# Fitting a nanobody to a putative pterin-4-alpha-carbinolamine dehydratase

A surface of strands and loops asks a binder to do two things at once: satisfy exposed polar groups and cover the small hydrophobic patches between them. This site on a putative bacterial pterin-4-alpha-carbinolamine dehydratase poses that problem with a mix of backbone amides, hydroxyls, carboxylates and aliphatic side chains.

Target: MAHYKILSDYEIRSALADLPDWSLAAPNIEATFALKTFRDAIAFIVEVAIEAEVMNHHPEFKNSYNIVSFSFCTHDAGMKITDLDIETAKKISALAKRFQGMA

Starting nanobody: QVQLVESGGALVQPGGSLRLSCAASGFSSSIYIARWYRQAPGKEREWVAGIQIKTGGTSYEDSVEGRFTISRDDARNTVYLQMNSLKPEDTAVYYCAAIFQDSSGHAREYWGQGTQVTVSS

Predicted starting complex, target first:
């Protein structure tokens, strides 16, 4: 679905209050995850990439050893944060729980 | 050795302000993300605020939004929590946690020992 809703400042803050992994660094939302191993970090990235293809929404990421960082907004919205960004963040956080100590 | 040390906890009246500090030492690279948590007696530890150190990106739990501000001093490798308009329900032990690389190059999450904040008239 190519549709998205541009979020107000209030809506962004409200959504991020439920996503402790994520922070607002306008115009982006960002998160950093530390995995147990480099192998886990790569596996995590691959799983996120699969979800990004499904959603047709591809976050910028950086990997350094066992650290994976994400940073993104919706470029089609004029570099604004949308509900698509929040949904992507939720999926990334859910995937991360499978790798970060079984919580 | 990586260490996080919180300070600044005190007894304060409702409506008052405090600034907590979390000083980091014993690492070979920058902190990536820092978070404050708190734990009231008989309650689960809860997340309060977070900051992405490189970018300054922040987030807050609903009950503290607008009253607390997380910030950093990169030169001192210190993270702060400015707490304004304090309420009795803010009474808790406040913990700092951060992700950064140790001397072996492996990134991990580290925790401080906590600092007590008591809001009481």
């Amino acid at each position: 679905m190519a549709h998205y809703k541009i979020l107000s400042d209030y809506e962004i803050r409200s959504a991020l209050a439920d996503l402790p992994d994520w922070s607002l660094a306008a115009p982006n939302i960002e998160a950093t995850f530390a995995l147990k191993t480099f192998r886990d970090a790569i596996a995590f990235i691959v799983e996120v990439a699969i979800e990004a293809e499904v959603m047709n929404h591809h976050p910028e990421f950086k990997n350094s050893y066992n650290i994976v960082s994400f940073s993104f907004c919706t470029h089609d919205a004029g570099m604004k944060i949308t509900d698509l960004d929040i949904e992507t963040a939720k999926k990334i956080s859910a995937l991360a729980k499978r790798f970060q100590g079984m919580a | 050795q990586v260490q996080l040390v919180e300070s600044g906890g005190a007894l304060v009246q409702p409506g008052g302000s405090l600034r907590l500090s979390c000083a980091a030492s014993g690492f070979s690279s920058s902190i990536y993300i820092a978070r404050w948590y708190r734990q009231a007696p008989g309650k689960e530890r809860e997340w309060v605020a977070g900051i992405q150190i490189k970018t300054g990106g922040t987030s807050y739990e609903d009950s503290v939004e607008g009253r607390f501000t997380i910030s950093r001093d990169d030169a001192r490798n210190t993270v702060y929590l400015q707490m304004n308009s304090l309420k009795p329900e803010d009474t808790a032990v406040y913990y700092c946690a951060a992700i950064f690389q140790d001397s072996s190059g492996h990134a991990r999450e580290y925790w401080g020992q906590g600092t007590q904040v008591t809001v009481s008239s």

Numbering runs sequentially along each chain, not by an antibody scheme. All structures and outcomes here are computed, and none is confirmed by experiment.

At the start, the nanobody's CDR2 lies along target W22 to L24 and E30 to T32. CDR3 meets target A34 and Y65 to I67, while CDR1 and framework residues reach target A17, P20 and D21. Each trial applies one or more swaps to the best design so far, called the reference.

## 1. S59Q

S59Q ranks lower than the starting design. In CDR2, the serine hydrogen-bonds to the backbone of target W22 and rests against S23. The glutamine variant cannot be placed reliably, perhaps because its longer side chain overshoots a bond suited to a short hydroxyl.

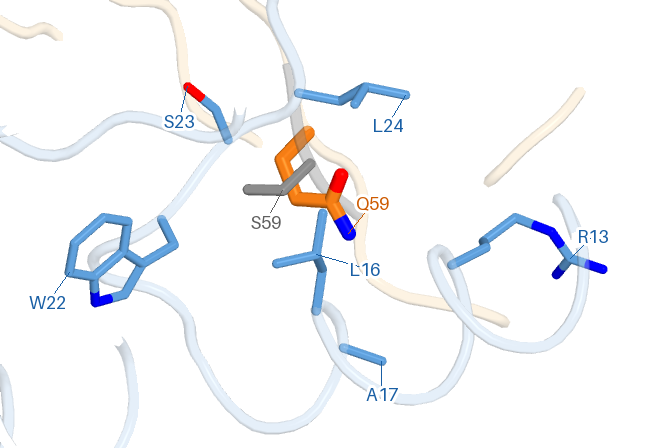
S59Q near target W22 and S23, with the old side chain gray, the new one orange and target residues blue. Each close-up shows one of several predicted models, with close polar atoms joined by dashes; some don't hold up in repeat predictions, and the text doesn't count them.

## 2. A107G

A107G comes out ahead in the prediction and becomes the reference. This CDR3 position keeps its backbone hydrogen bond to target N66 but gives up contact with target I67, which binder Q101 now touches. Removing the methyl group may let the loop settle more comfortably.

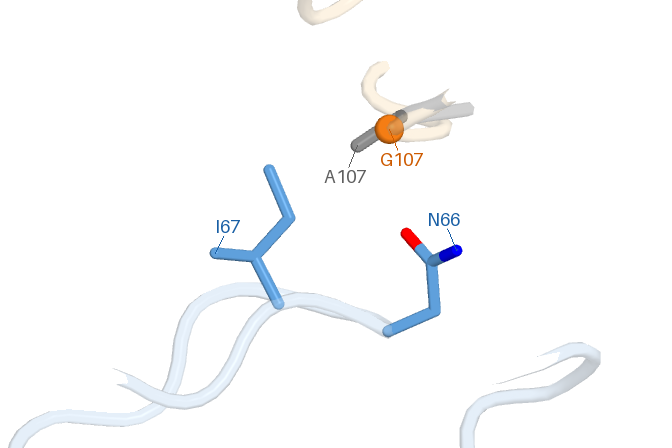
A107G beside target N66 and I67.

## 3. T55S + F100V

T55S + F100V scores above the reference, and both swaps carry forward. In CDR2, serine retains the hydrogen bond to target E30 without threonine's packing, so the hydroxyl seems sufficient. CDR3 position 100 has no lasting target contact before or after. Either swap could account for the gain.

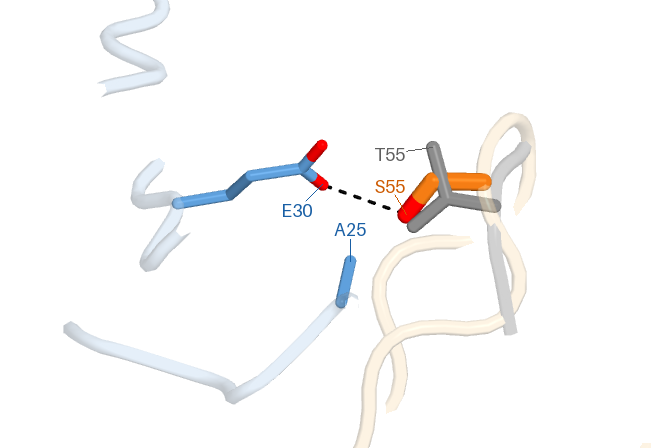
T55S with target A25 and E30.

## 4. G105M + G107T

With G105M + G107T, the design ranks far lower. In the reference's CDR3, G105 grazes target Y65 and N66, and G107 bonds to N66 through its backbone. The variant has no dependable binding geometry. A branched threonine may crowd a position where glycine already outranks alanine, though the methionine could also contribute.

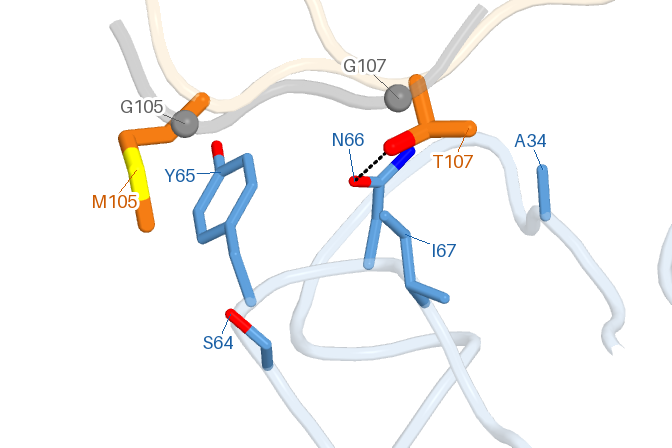
G105M + G107T near target Y65, N66 and I67.

## 5. G57E + H106A

G57E + H106A falls far behind in the prediction. CDR2's G57 normally skims target S23 to A25, and CDR3's H106 leans on target Y65, but the variant's placement is uncertain. Adding a charged side chain beside the strand, removing a ring from the loop, or both may be responsible.

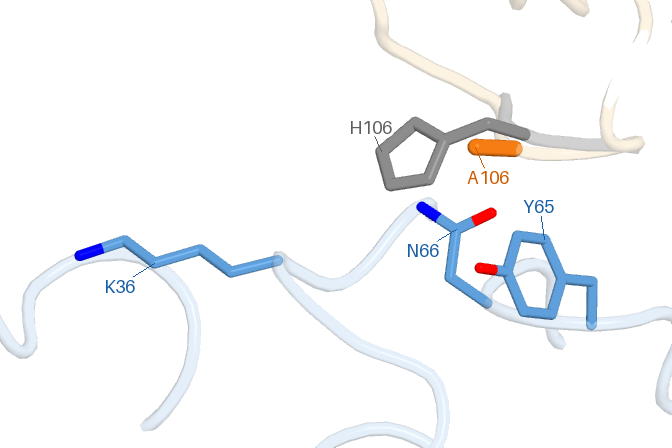
H106A with target K36, Y65 and N66.

## 6. Q101H

Q101H scores below the reference. The CDR3 glutamine hydrogen-bonds to target S64 and lies against I67, whereas histidine holds neither contact. A rigid ring probably cannot follow the path of the flexible amide side chain.

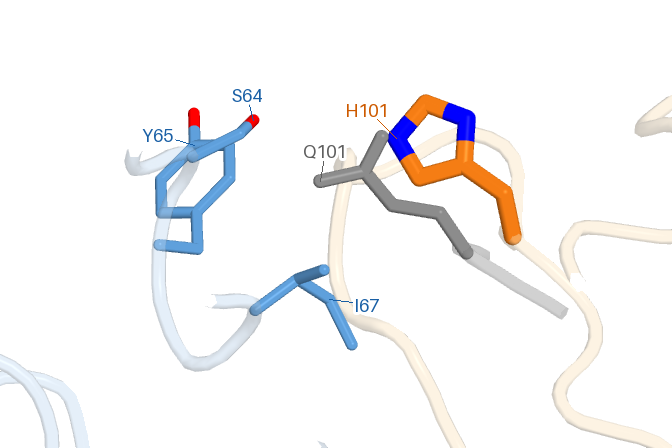
Q101H near target S64 and I67.

## 7. Q101K + H106Y

Q101K + H106Y ranks about level with the reference and is not kept. Lysine loses the glutamine's contacts with target S64 and I67. Tyrosine extends the histidine's contact with target Y65 to include T37 and N66. A loss and a gain may be cancelling, though this pair alone cannot show that.

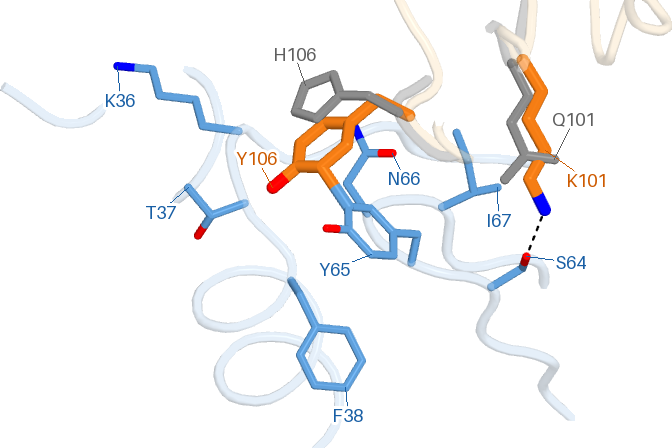
Q101K + H106Y among target T37, S64, Y65, N66 and I67.

## 8. G57I + S59A

The pair G57I + S59A scores far below the reference. Alanine lacks the hydroxyl that bonds to the backbone of target W22, and isoleucine adds bulk beside target S23 to A25. No convincing complex emerges, and either swap could disturb the fit of CDR2.

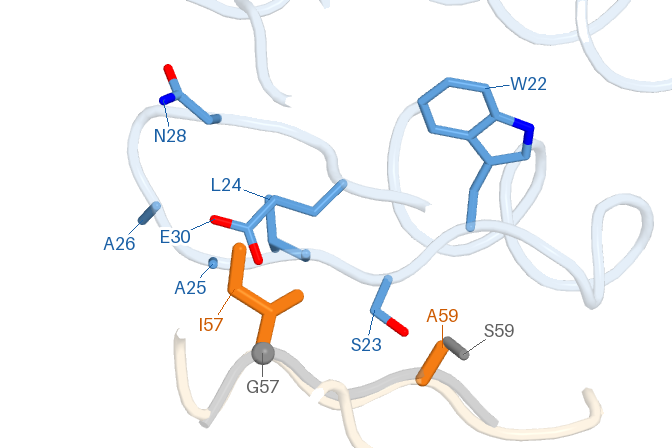
G57I + S59A laid onto the earlier design's pose, beside target W22 to A25.

## 9. H106D

H106D leaves the ranking essentially unchanged, so the reference stands. Aspartate still touches target Y65 and adds a hydrogen bond to N66. The cost of stripping water from a carboxylate may offset that bond.

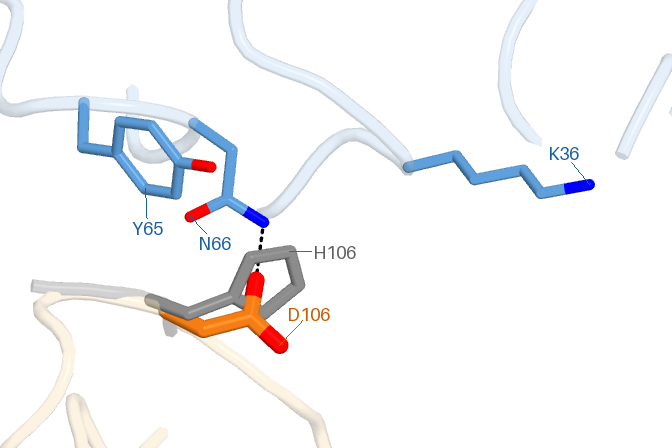
H106D beside target Y65 and N66.

## 10. Q52N

Q52N scores on a par with the reference and is set aside. The CDR2 glutamine lies against target E30 and A31 and hydrogen-bonds to T32. The shorter asparagine touches and bonds to E30, while binder I33 picks up contact with target T32. The two arrangements appear roughly equivalent.

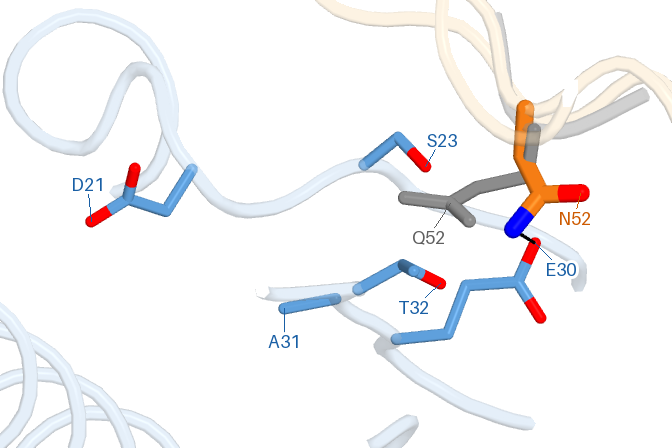
Q52N with target E30, A31 and T32.

## 11. I99V + G105D

I99V + G105D comes out about even, and neither CDR3 swap is retained. Isoleucine rests on target A34, whereas the smaller valine only brushes A34 and I67. Aspartate makes firmer contact with target Y65 than glycine does. These shifts may balance, or each may matter little.

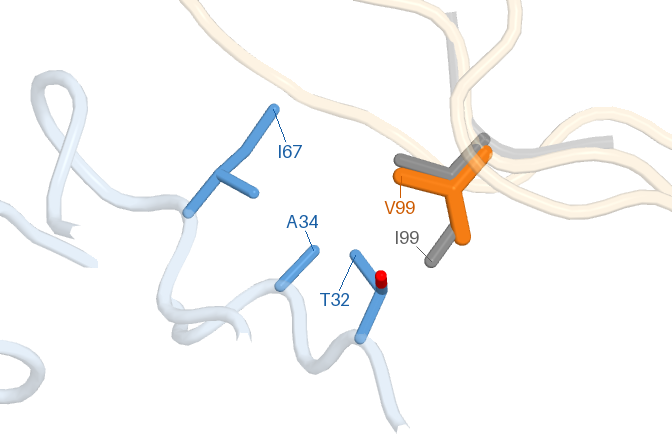
I99V near target T32, A34 and I67.

## 12. H106Y + G107P

H106Y + G107P ranks far lower than the reference. The variant cannot be docked with confidence, leaving the contacts with target Y65 and N66 in doubt. Since tyrosine is tolerated in trial 7, proline is the likelier cause. It stiffens the chain and removes the amide hydrogen at a position whose backbone bonds to target N66.

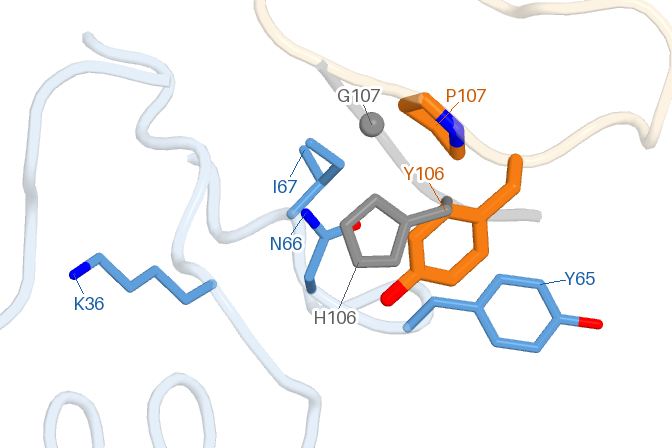
H106Y + G107P beside target Y65, N66 and I67.

## 13. T58L + Q101M

T58L + Q101M comes out behind in the prediction. CDR2 position 58 keeps its main-chain hydrogen bond to the backbone of target L24, and binder D62 gains contact with target A17. Methionine, however, cannot replace the glutamine's bond to target S64 and loses touch with I67. That echoes trial 6, although leucine may share the cost.

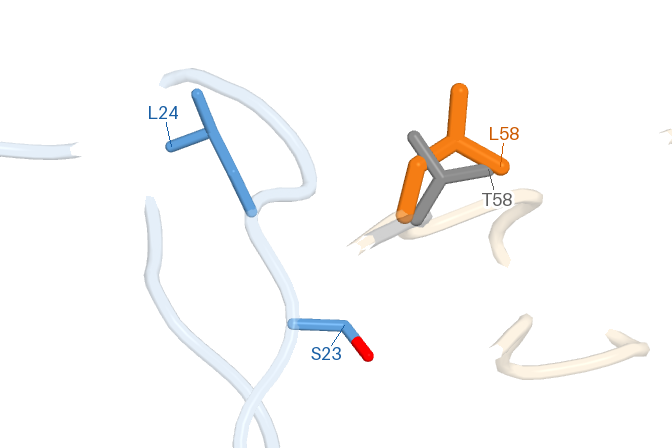
T58L alongside target S23 and L24.

## 14. G57L

On its own, G57L scores far below the reference. Glycine makes only glancing contact with target S23 to A25, yet leucine leaves no well-defined complex. As with glutamate and isoleucine here, the likely problem is too little room, or a backbone shape that favors glycine.

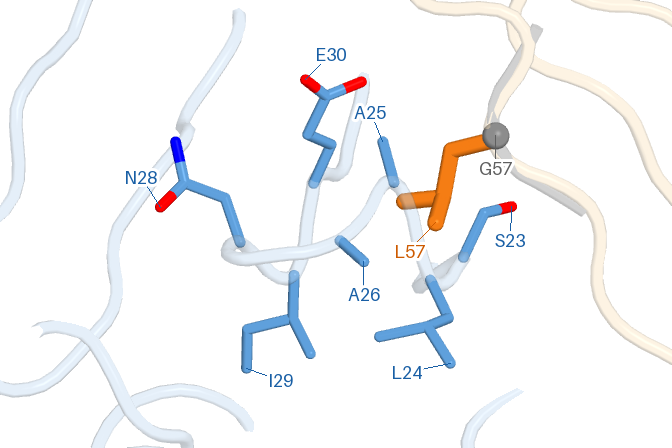
G57L laid onto the earlier design's pose, near target S23, L24 and A25.

## 15. I33V + H106Y

I33V + H106Y ranks higher and becomes the reference. In CDR1, valine grazes target T32 much as isoleucine does, while tyrosine again spreads from target Y65 onto T37 and N66. The broader aromatic contact is a plausible explanation and fits trial 7, but neither swap is tested alone.

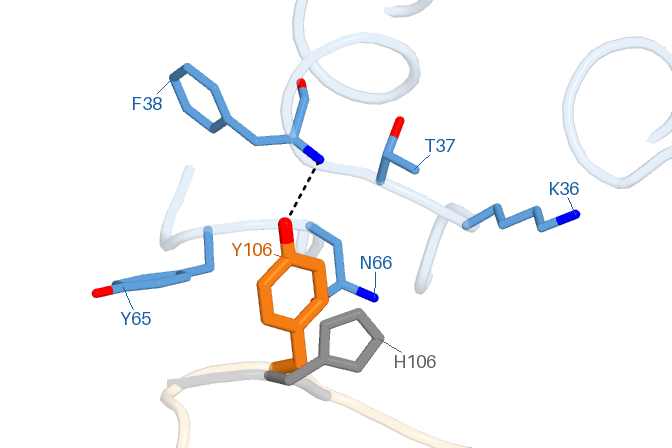
H106Y with target T37, Y65 and N66.

## 16. Y32K

Y32K comes out ahead in the prediction and is carried forward. The CDR1 tyrosine sits against target T32 and I67, while lysine makes no persistent contact. The contacts do not explain this gain.

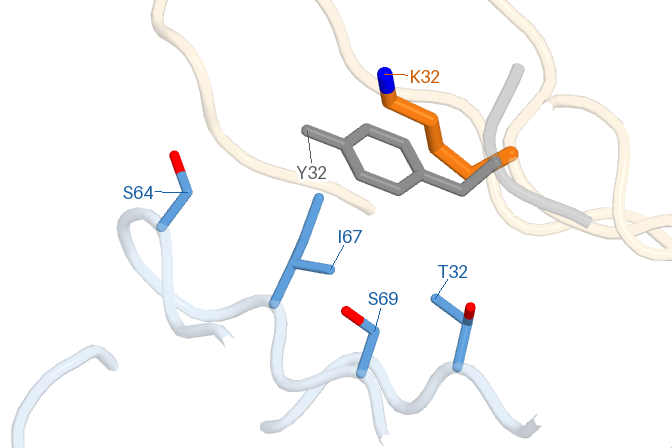
Binder Y32K near target T32, S64 and I67.

## 17. G50K

G50K ranks far lower, and the reference stays. The CDR2 glycine scarcely reaches target S23. Lysine presses against target D21, W22 and S23 and hydrogen-bonds to the D21 backbone. These added contacts may come at the price of crowding the interface and partly burying a charge.

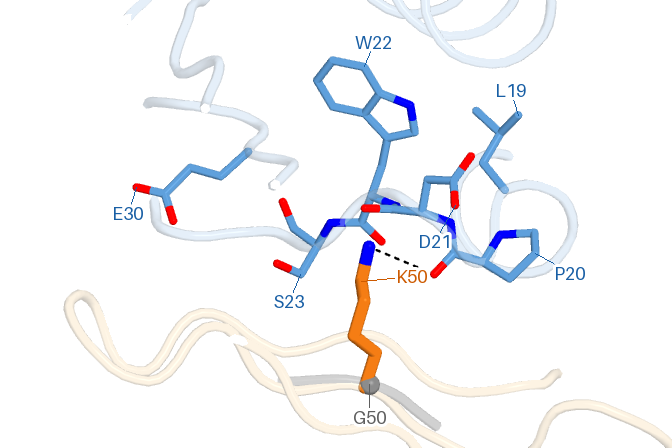
G50K beside target D21, W22 and S23.

## What the target asks of a binder

The best design overall, from trial 16, carries Y32K + I33V + T55S + F100V + H106Y + A107G. It ranks far higher than the start, and its interface is predicted with confidence.

Final nanobody: QVQLVESGGALVQPGGSLRLSCAASGFSSSIKVARWYRQAPGKEREWVAGIQIKSGGTSYEDSVEGRFTISRDDARNTVYLQMNSLKPEDTAVYYCAAIVQDSSGYGREYWGQGTQVTVSS

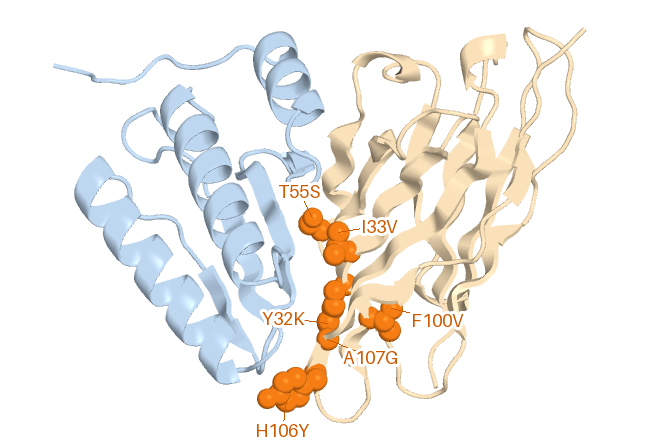
The final complex, with the target pale blue, the binder pale orange and side chains that differ from the start as orange spheres.

The predictions favor a CDR2 that lies close to the target's strands and bonds through its backbone and compact polar side chains. Binder T58 pairs with the backbone of target L24, S59 bonds to that of target W22, and S55 offers a hydroxyl to target E30. Either amide side chain serves at binder position 52.

In CDR3, they favor I99 over target T32 to A34, glutamine at 101 beside target I67, and glycine at 107 bonding to target N66. Binder position 106 is more permissive: histidine and aspartate rank alike, and tyrosine appears in the best design.

Around these loops, the final model has binder W47 covering target A17 and P20, with salt bridges from binder R35 to target D21 and from binder E65 to target R13. Binder K54 remains near the like charge of target K62. No trial tests these positions.

The predictions argue against lengthening binder S59, replacing Q101, and above all adding bulk at G50, G57 and probably G107. They favor keeping these positions small, even where a larger side chain would touch more of the target.